# Fitting a helical minibinder to a Methylococcus protein

On one helix of a conserved domain protein from Methylococcus sits an aspartate with close company. A 73-residue minibinder, modelled against this target, lays a tyrosine against it and offers it hydrogen bonds from an asparagine and a glutamine.

Target sequence: MRTRQKTRSHLAWAAARLMAEQGIDDPQQALNKAAARLGQTDRRQLPEPDEVDAALIEYNRLFRPARQSAELDRQRVLALEAMEFLAEFDPRLTGAALDGTAGRHSSITLQVFADAPEEVMRKLLDAHVPFRETSCRCRLRGENTTLPALSFYVDETPMDLCIFPATAAGRAAAAGNREGGASIRELRTLLGRAAGTENGETD

Starting binder: SKSFLQQISEGAEEIEEAIIQDDKEEFEKLVKKQKETLKELEEKFGGKSEAIQLYIKNQEELLKKFEKEFNSQ

In silico complex, binder last:
């Protein structure tokens, strides 16, 4: 009894992981693939599709946030270090790394505020960070605007740095995306809350 | 040559797989490797970056959650 239940549980979890990681929508397809990988041919030890669906719900509750949290935290740490390097330009994190929707191949998107893009470029040049000049589309004062941008890599992760006029720092950032992204302080707070149990005692 | 942060992110995925497979020997090996990588990260960069300190704390809490989950199987 216990051995059979453990085998069914392992297969259900393996199928759930395949659904989550490989985008397989059909629990039966995921179960067939998991059973093949694990060499399981005894139909009595195969979970029902409903057991796979239940495992997927539990997997997402227990493991997807944790796994996604490690990659999300990596990207948020990279963002925070870049923002600290660029602190004189009042940097803000936007996009998927802020929203929590970033995948391993997402770009990290930052806003900075400077009188001229050349000030930001000089900062990168002095630090020997190679970059490409490009542009970004953003909303500034309610209008879609094209602004100068710099693209570079940190830890093999692309960063896109959108350069706003310095006069826009307080207003464009506040009015932007819910609105204006996260400051250094806000990102530190967000990283600290992701630490979990012990940080949760503060109400 | 993968960075510490890439190693730790990939290590979390490997630990999750070991939990799913209920593979105690692999789980213990991967957790030990993860802790060693976190220690190296702290020694090399921890005193220089608050962001790295926060990251290390988060990953140590994540390891506690993984250990709790494995032991509840």
């Amino acid at each position: 009894m216990r051995t059979r239940q453990k085998t069914r549980s392992h297969l259900a979890w393996a199928a759930a992981r395949l659904m989550a990681e490989q985008g397989i929508d059909d629990p039966q397809q995921a179960l067939n693939k998991a059973a093949a990988r694990l060499g399981q041919t005894d139909r009595r030890q195969l979970p029902e599709p409903d057991e796979v669906d239940a495992a997927l719900i539990e997997y997402n509750r227990l493991f997807r946030p944790a796994r996604q949290s490690a990659e999300l935290d990596r990207q948020r740490v990279l963002a925070l270090e870049a923002m600290e390097f660029l602190a004189e330009f009042d940097p803000r994190l936007t996009g998927a790394a802020l929203d929590g929707t970033a995948g391993r191949h997402s770009s990290i998107t930052l806003q900075v505020f400077a009188d001229a893009p050349e000030e930001v470029m000089r900062k990168l040049l002095d630090a020997h960070v190679p970059f490409r000049e490009t542009s970004c589309r953003c909303r500034l004062r309610g209008e879609n605007t094209t602004l100068p941008a710099l693209s570079f890599y940190v830890d093999e992760t692309p960063m896109d740095l959108c350069i706003f006029p310095a006069t826009a720092a307080g207003r464009a950032a506040a009015a932007g995306n819910r609105e204006g992204g996260a400051s250094i302080r806000e990102l530190r707070t967000l990283l600290g809350r992701a630490a979990g149990t012990e940080n949760g005692e503060t109400d | 040559s993968k960075s510490f942060l890439q190693q730790i992110s990939e290590g979390a995925e490997e630990i999750e797989e070991a939990i799913i497979q209920d593979d105690k020997e692999e789980f213990e090996k991967l957790v030990k490797k993860q802790k060693e990588t976190l220690k190296e990260l702290e020694e090399k960069f921890g005193g220089k970056s608050e962001a790295i300190q926060l990251y290390i704390k988060n990953q140590e809490e994540l390891l506690k959650k993984f250990e709790k989950e494995f032991n509840s199987q």

All structures and outcomes here are computational predictions, judged at the interface rather than measured. Each variant is compared with the baseline, meaning the best design so far.

## Around the target's aspartate helix

One would expect the binder's Leu54Phe variant to bind far more weakly than the baseline. Leu54, on binder helix 3, rests against target Leu191, and with phenylalanine the binder has no reliable placement. Both side chains are hydrophobic, so the ring's size or shape is the likely problem.

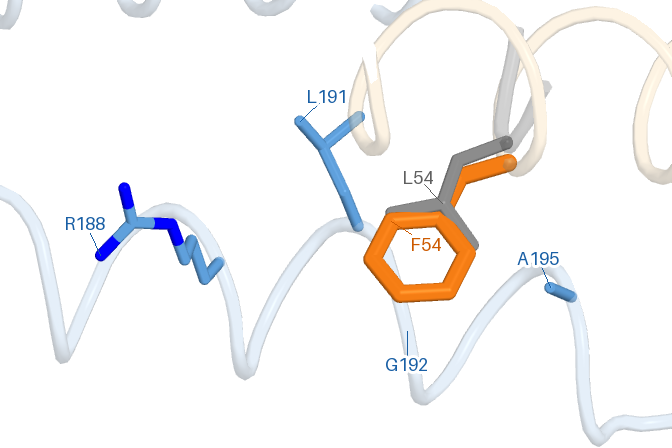
Leu54Phe, with the old side chain gray, the new one orange, and target Arg188, Leu191, Gly192 and Ala195 blue. Dashes in these pictures mark polar contacts in a single prediction; the text counts only contacts that most of the models share.

The call for Leu5Phe is that predicted binding is sharply down. Leu5, on helix 1, nestles against target Arg74 and Leu78. The variant finds no convincing fit, perhaps because a flat ring cannot follow the surface as a branched chain does.

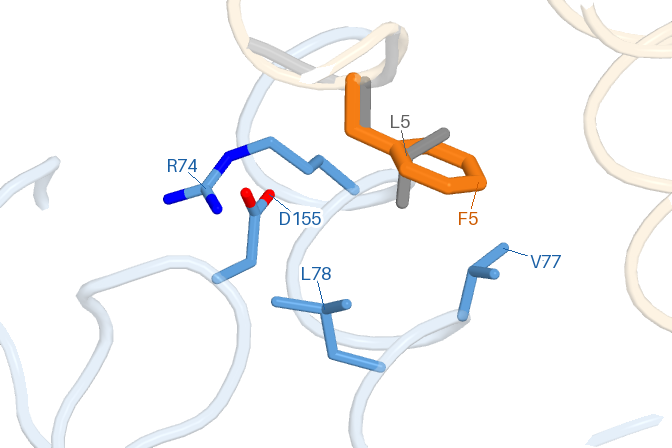
Leu5Phe laid onto the earlier pose, beside target Arg74, Val77, Leu78 and Asp155.

For Gln59Lys, predicted affinity is much worse. Gln59, on helix 3, touches target Ala70 and hydrogen-bonds to Asp73, the aspartate we began with. Lysine might seem a natural partner for an acid, but the docking becomes uncertain, suggesting that the amide's geometry matters more than opposite charge.

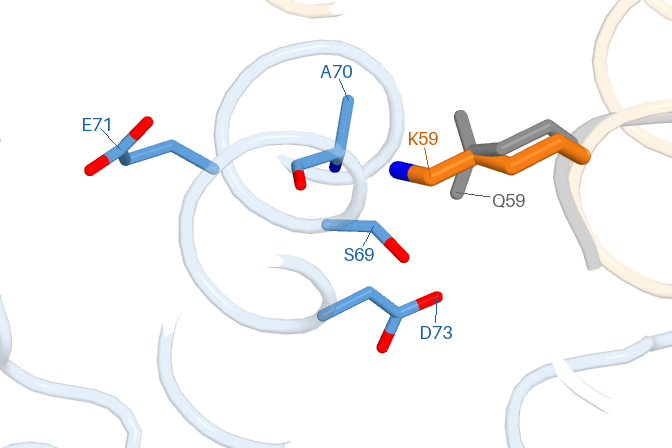
Gln59Lys laid onto the earlier pose, near target Ala70 and Asp73.

With Leu5Tyr, the binder's modelled hold loosens greatly. No dependable arrangement replaces leucine's packing against target Arg74 and Leu78. Tyrosine fares like phenylalanine, which points to aromatic bulk as the shared difficulty.

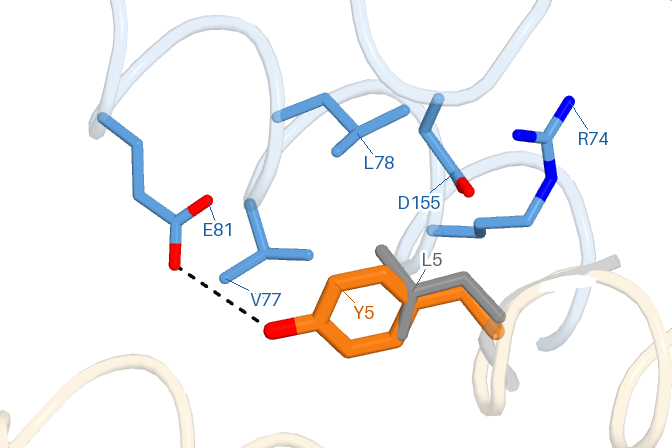
Leu5Tyr among target Arg74, Val77, Leu78, Glu81 and Asp155.

## The binder's glutamates

Scoring places Glu61Asn far below the baseline in predicted binding. Glu61, on helix 3, only grazes target Ala195, yet the variant cannot be placed with confidence. So slight a contact does not explain the loss.

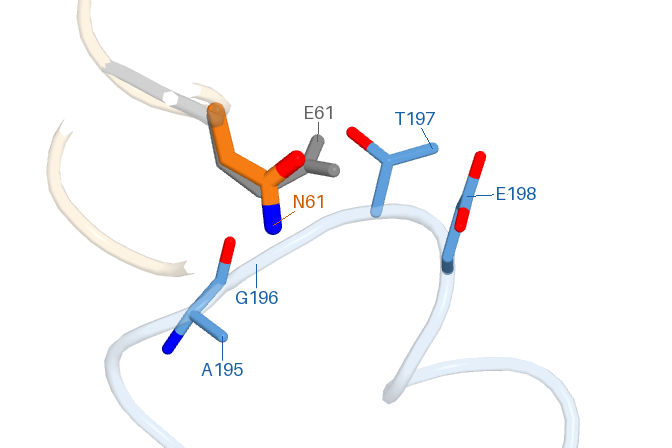
Glu61Asn laid onto the earlier pose, alongside target Ala195 through Glu198.

Glu17Trp is expected to bind more weakly than the baseline. Glu17, on helix 1, forms a salt bridge with target Arg17, whereas tryptophan finds no lasting partner. Neighbouring binder Glu16 also loses its salt bridge to target Arg67, so weaker charge pairing plausibly accounts for the decline.

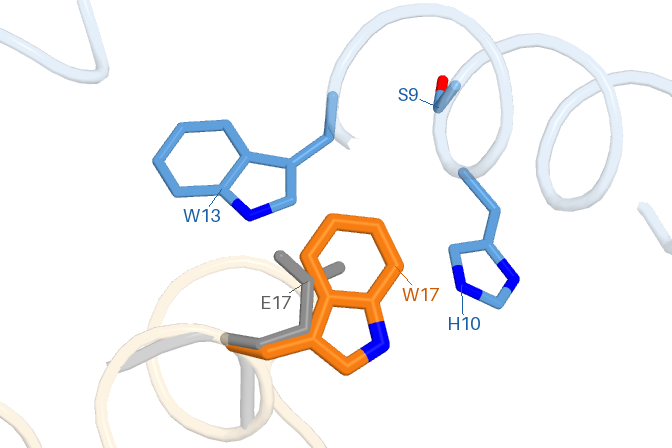
Glu17Trp with the old binder laid onto the new pose, near target Ser9, His10 and Trp13.

For Glu13Asn, the forecast is a steep drop in binding. Glu13, a turn away on helix 1, lies against target Arg67 and forms a salt bridge with Arg104. Asparagine leaves the binder without a settled position, possibly because it lacks both the reach and the charge.

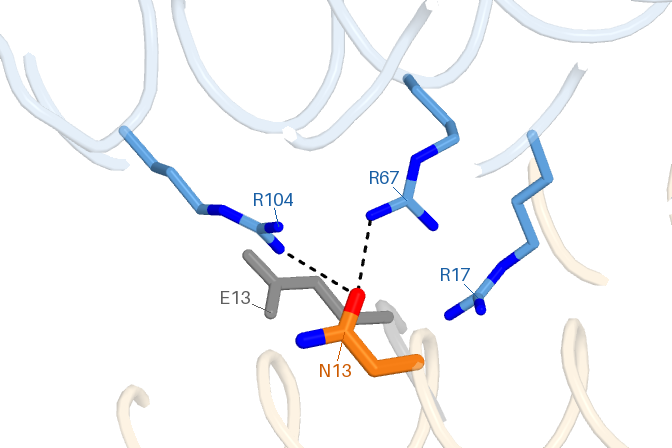
Glu13Asn with target Arg17, Arg67 and Arg104.

## Along helix 3

Ala51Phe comes in with much worse computed affinity. The small methyl group of Ala51 meets target Leu80. No trustworthy complex emerges with phenylalanine, which may be too large for this spot.

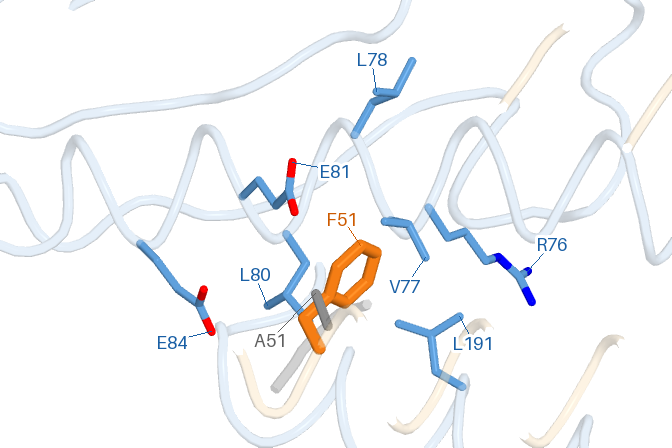
Ala51Phe laid onto the earlier pose, near target Val77, Leu80, Glu84 and Leu191.

With Asn58Ser, the predicted grip slackens severely. Asn58 spans separate target helices, hydrogen-bonding to Asp73 and to the backbone of Leu191 and Ala195 while nestling against Asp73, Ala194 and Ala195. Serine is probably too short to bridge that gap, and the docking becomes unreliable.

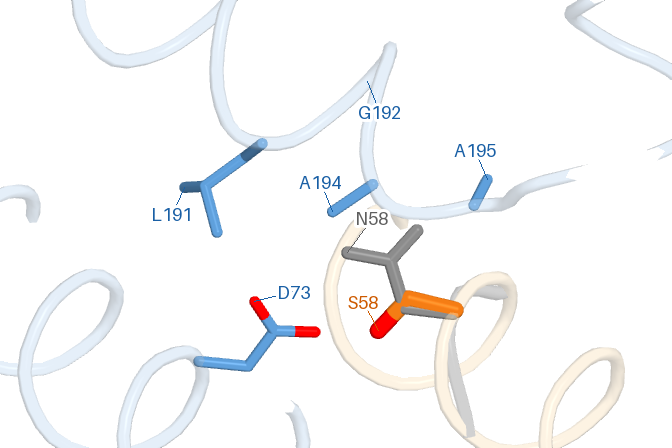
Asn58Ser laid onto the earlier pose, with target Asp73, Leu191, Ala194 and Ala195.

Tyr55Lys ranks far beneath the baseline in modelled binding. Tyr55 lies across target Asp73, Arg74 and Val77, while the lysine variant has no clear binding mode. A flexible, charged chain is presumably a poor substitute for the broad ring.

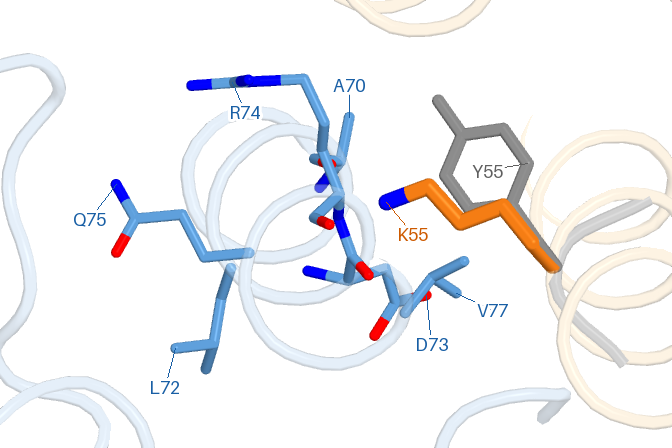
Tyr55Lys laid onto the earlier pose, facing target Asp73, Arg74 and Val77.

One would expect Lys65Leu to bind much less tightly than the baseline. Lys65 merely brushes target Gly196, but leucine leaves the binder's placement in doubt. The contacts offer no clear reason.

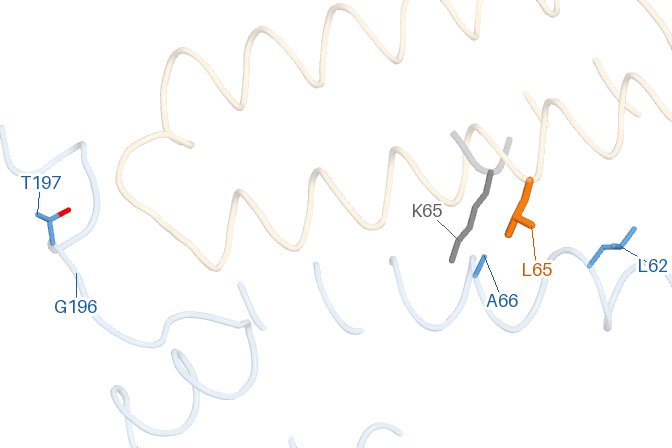
Lys65Leu with target Leu62, Ala66, Gly196 and Thr197.

## Near target Arg104, Asp73 and Leu80

The prediction for Glu13Arg is that binding falls steeply. A positive side chain replaces the glutamate that paired with target Arg104 and leaned on Arg67, and no credible fit results. Repulsion may contribute, though neutral asparagine also fares badly, so losing the acid could be enough.

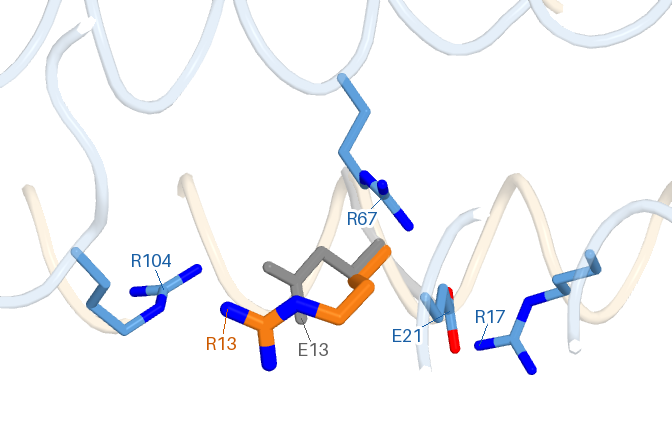
Glu13Arg laid onto the earlier pose, among target Arg17, Glu21, Arg67 and Arg104.

Computed affinity for Asn58Val is far worse. Valine's side chain cannot reproduce the hydrogen bonds to target Asp73 and the backbone of Leu191 and Ala195, and the complex is poorly defined. Together with serine, this suggests that the position needs both the length and the polarity of asparagine.

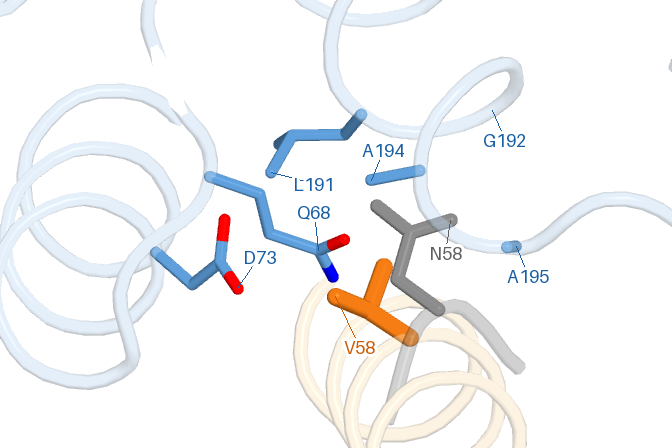
Asn58Val near target Asp73, Leu191, Ala194 and Ala195.

With Ala51Asn, the binder's predicted hold tightens greatly. Asparagine keeps the contact with target Leu80 and adds a hydrogen bond to Glu84, although binder Gln59 slips away from target Ala70. The spot seems to suit a modest polar group that can reach the nearby acid, something bulky phenylalanine does not offer. This is the first mutation carried forward, and it sets the new baseline.

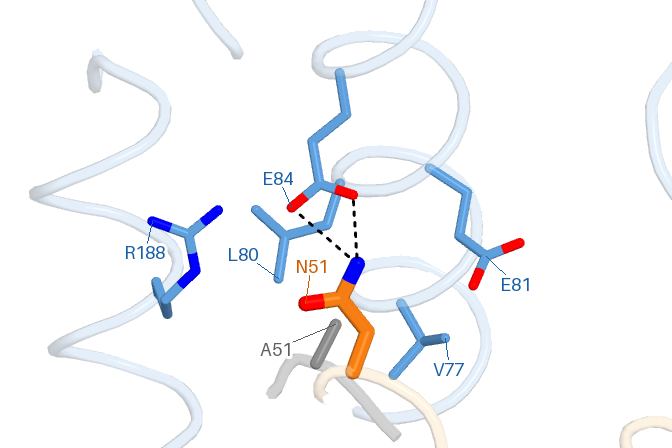
Ala51Asn with target Val77, Leu80, Glu81, Glu84 and Arg188.

## Along helix 1

Scoring puts Glu16Tyr far below the new baseline in predicted binding. Glu16 rests against target Arg67 and hydrogen-bonds to its backbone, while sitting close to the like-charged target Glu21. Tyrosine instead meets target His10 and Trp13, and the binder adopts a different pose. Any relief from repulsion apparently fails to offset that rearrangement, so Glu16 stays.

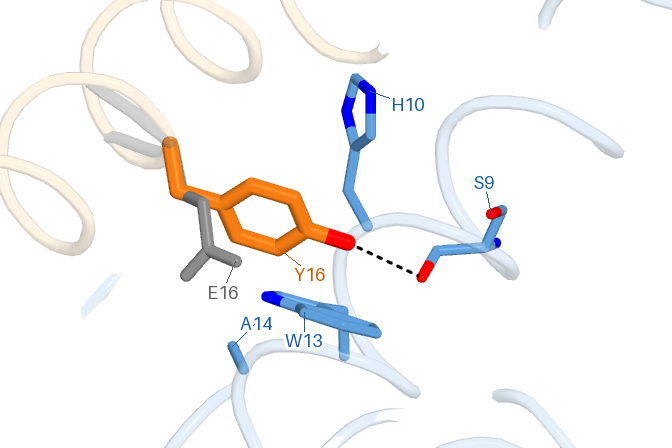
Glu16Tyr with the old binder laid onto the new pose, beside target Ser9, His10, Trp13 and Ala14.

Glu10Trp is expected to bind more tightly than the baseline. Glu10 hardly reaches target Arg104, whereas tryptophan settles against it, and an indole ring is generally a good partner for arginine's flat, charged end.

Elsewhere, binder Ser9 gains a hydrogen bond to target Arg104, binder Gln59 returns to target Ala70, and binder Glu16 no longer crowds target Glu21. Binder Gln6 gives up its packing against target Asp155 and its hydrogen bond to Glu156. The net gain may reflect these adjustments as well as the ring itself, and the mutation is kept.

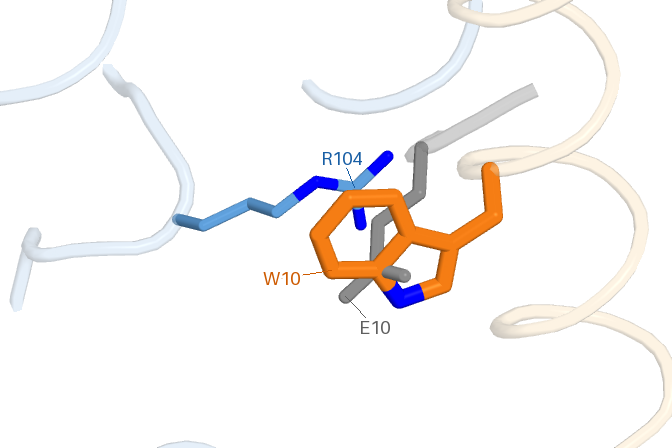
Glu10Trp beside target Arg104.

## The whole interface

The best design is Glu10Trp/Ala51Asn. Its predicted binding is far better than that of the starting binder, and its interface is modelled with confidence.

Final binder: SKSFLQQISWGAEEIEEAIIQDDKEEFEKLVKKQKETLKELEEKFGGKSENIQLYIKNQEELLKKFEKEFNSQ

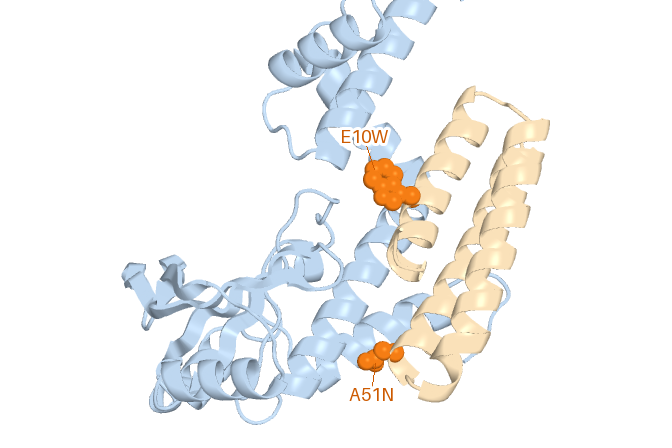
The final complex, with the target pale blue, the binder pale orange and the Glu10Trp/Ala51Asn side chains as orange spheres.

## What this target wants

On binder helix 3, the predictions favor well-placed amides beside close packing. Asn58 and Gln59 hydrogen-bond to target Asp73, with Asn58 also reaching the backbone of target Leu191 and Ala195. Asn51 touches target Leu80 and, in the final model, hydrogen-bonds to both Glu84 and Arg188. Among these amides, the preferred side chains are a tyrosine at 55 and a leucine at 54.

On helix 1, they favor leucine at 5 and partners for the target's arginines. That means tryptophan at 10 against Arg104, and glutamates at 13, 16 and 17 facing the patch formed by Arg17, Arg67 and Arg104.

The models argue against aromatic replacements at binder positions 5, 16, 17, 51 and 54, lysine at 55 or 59, and giving up the acid at 13 or the amide at 58. They also favor keeping Glu61 and Lys65, which seem marginal at the start but both meet target Glu198 in the final complex, Lys65 through a salt bridge.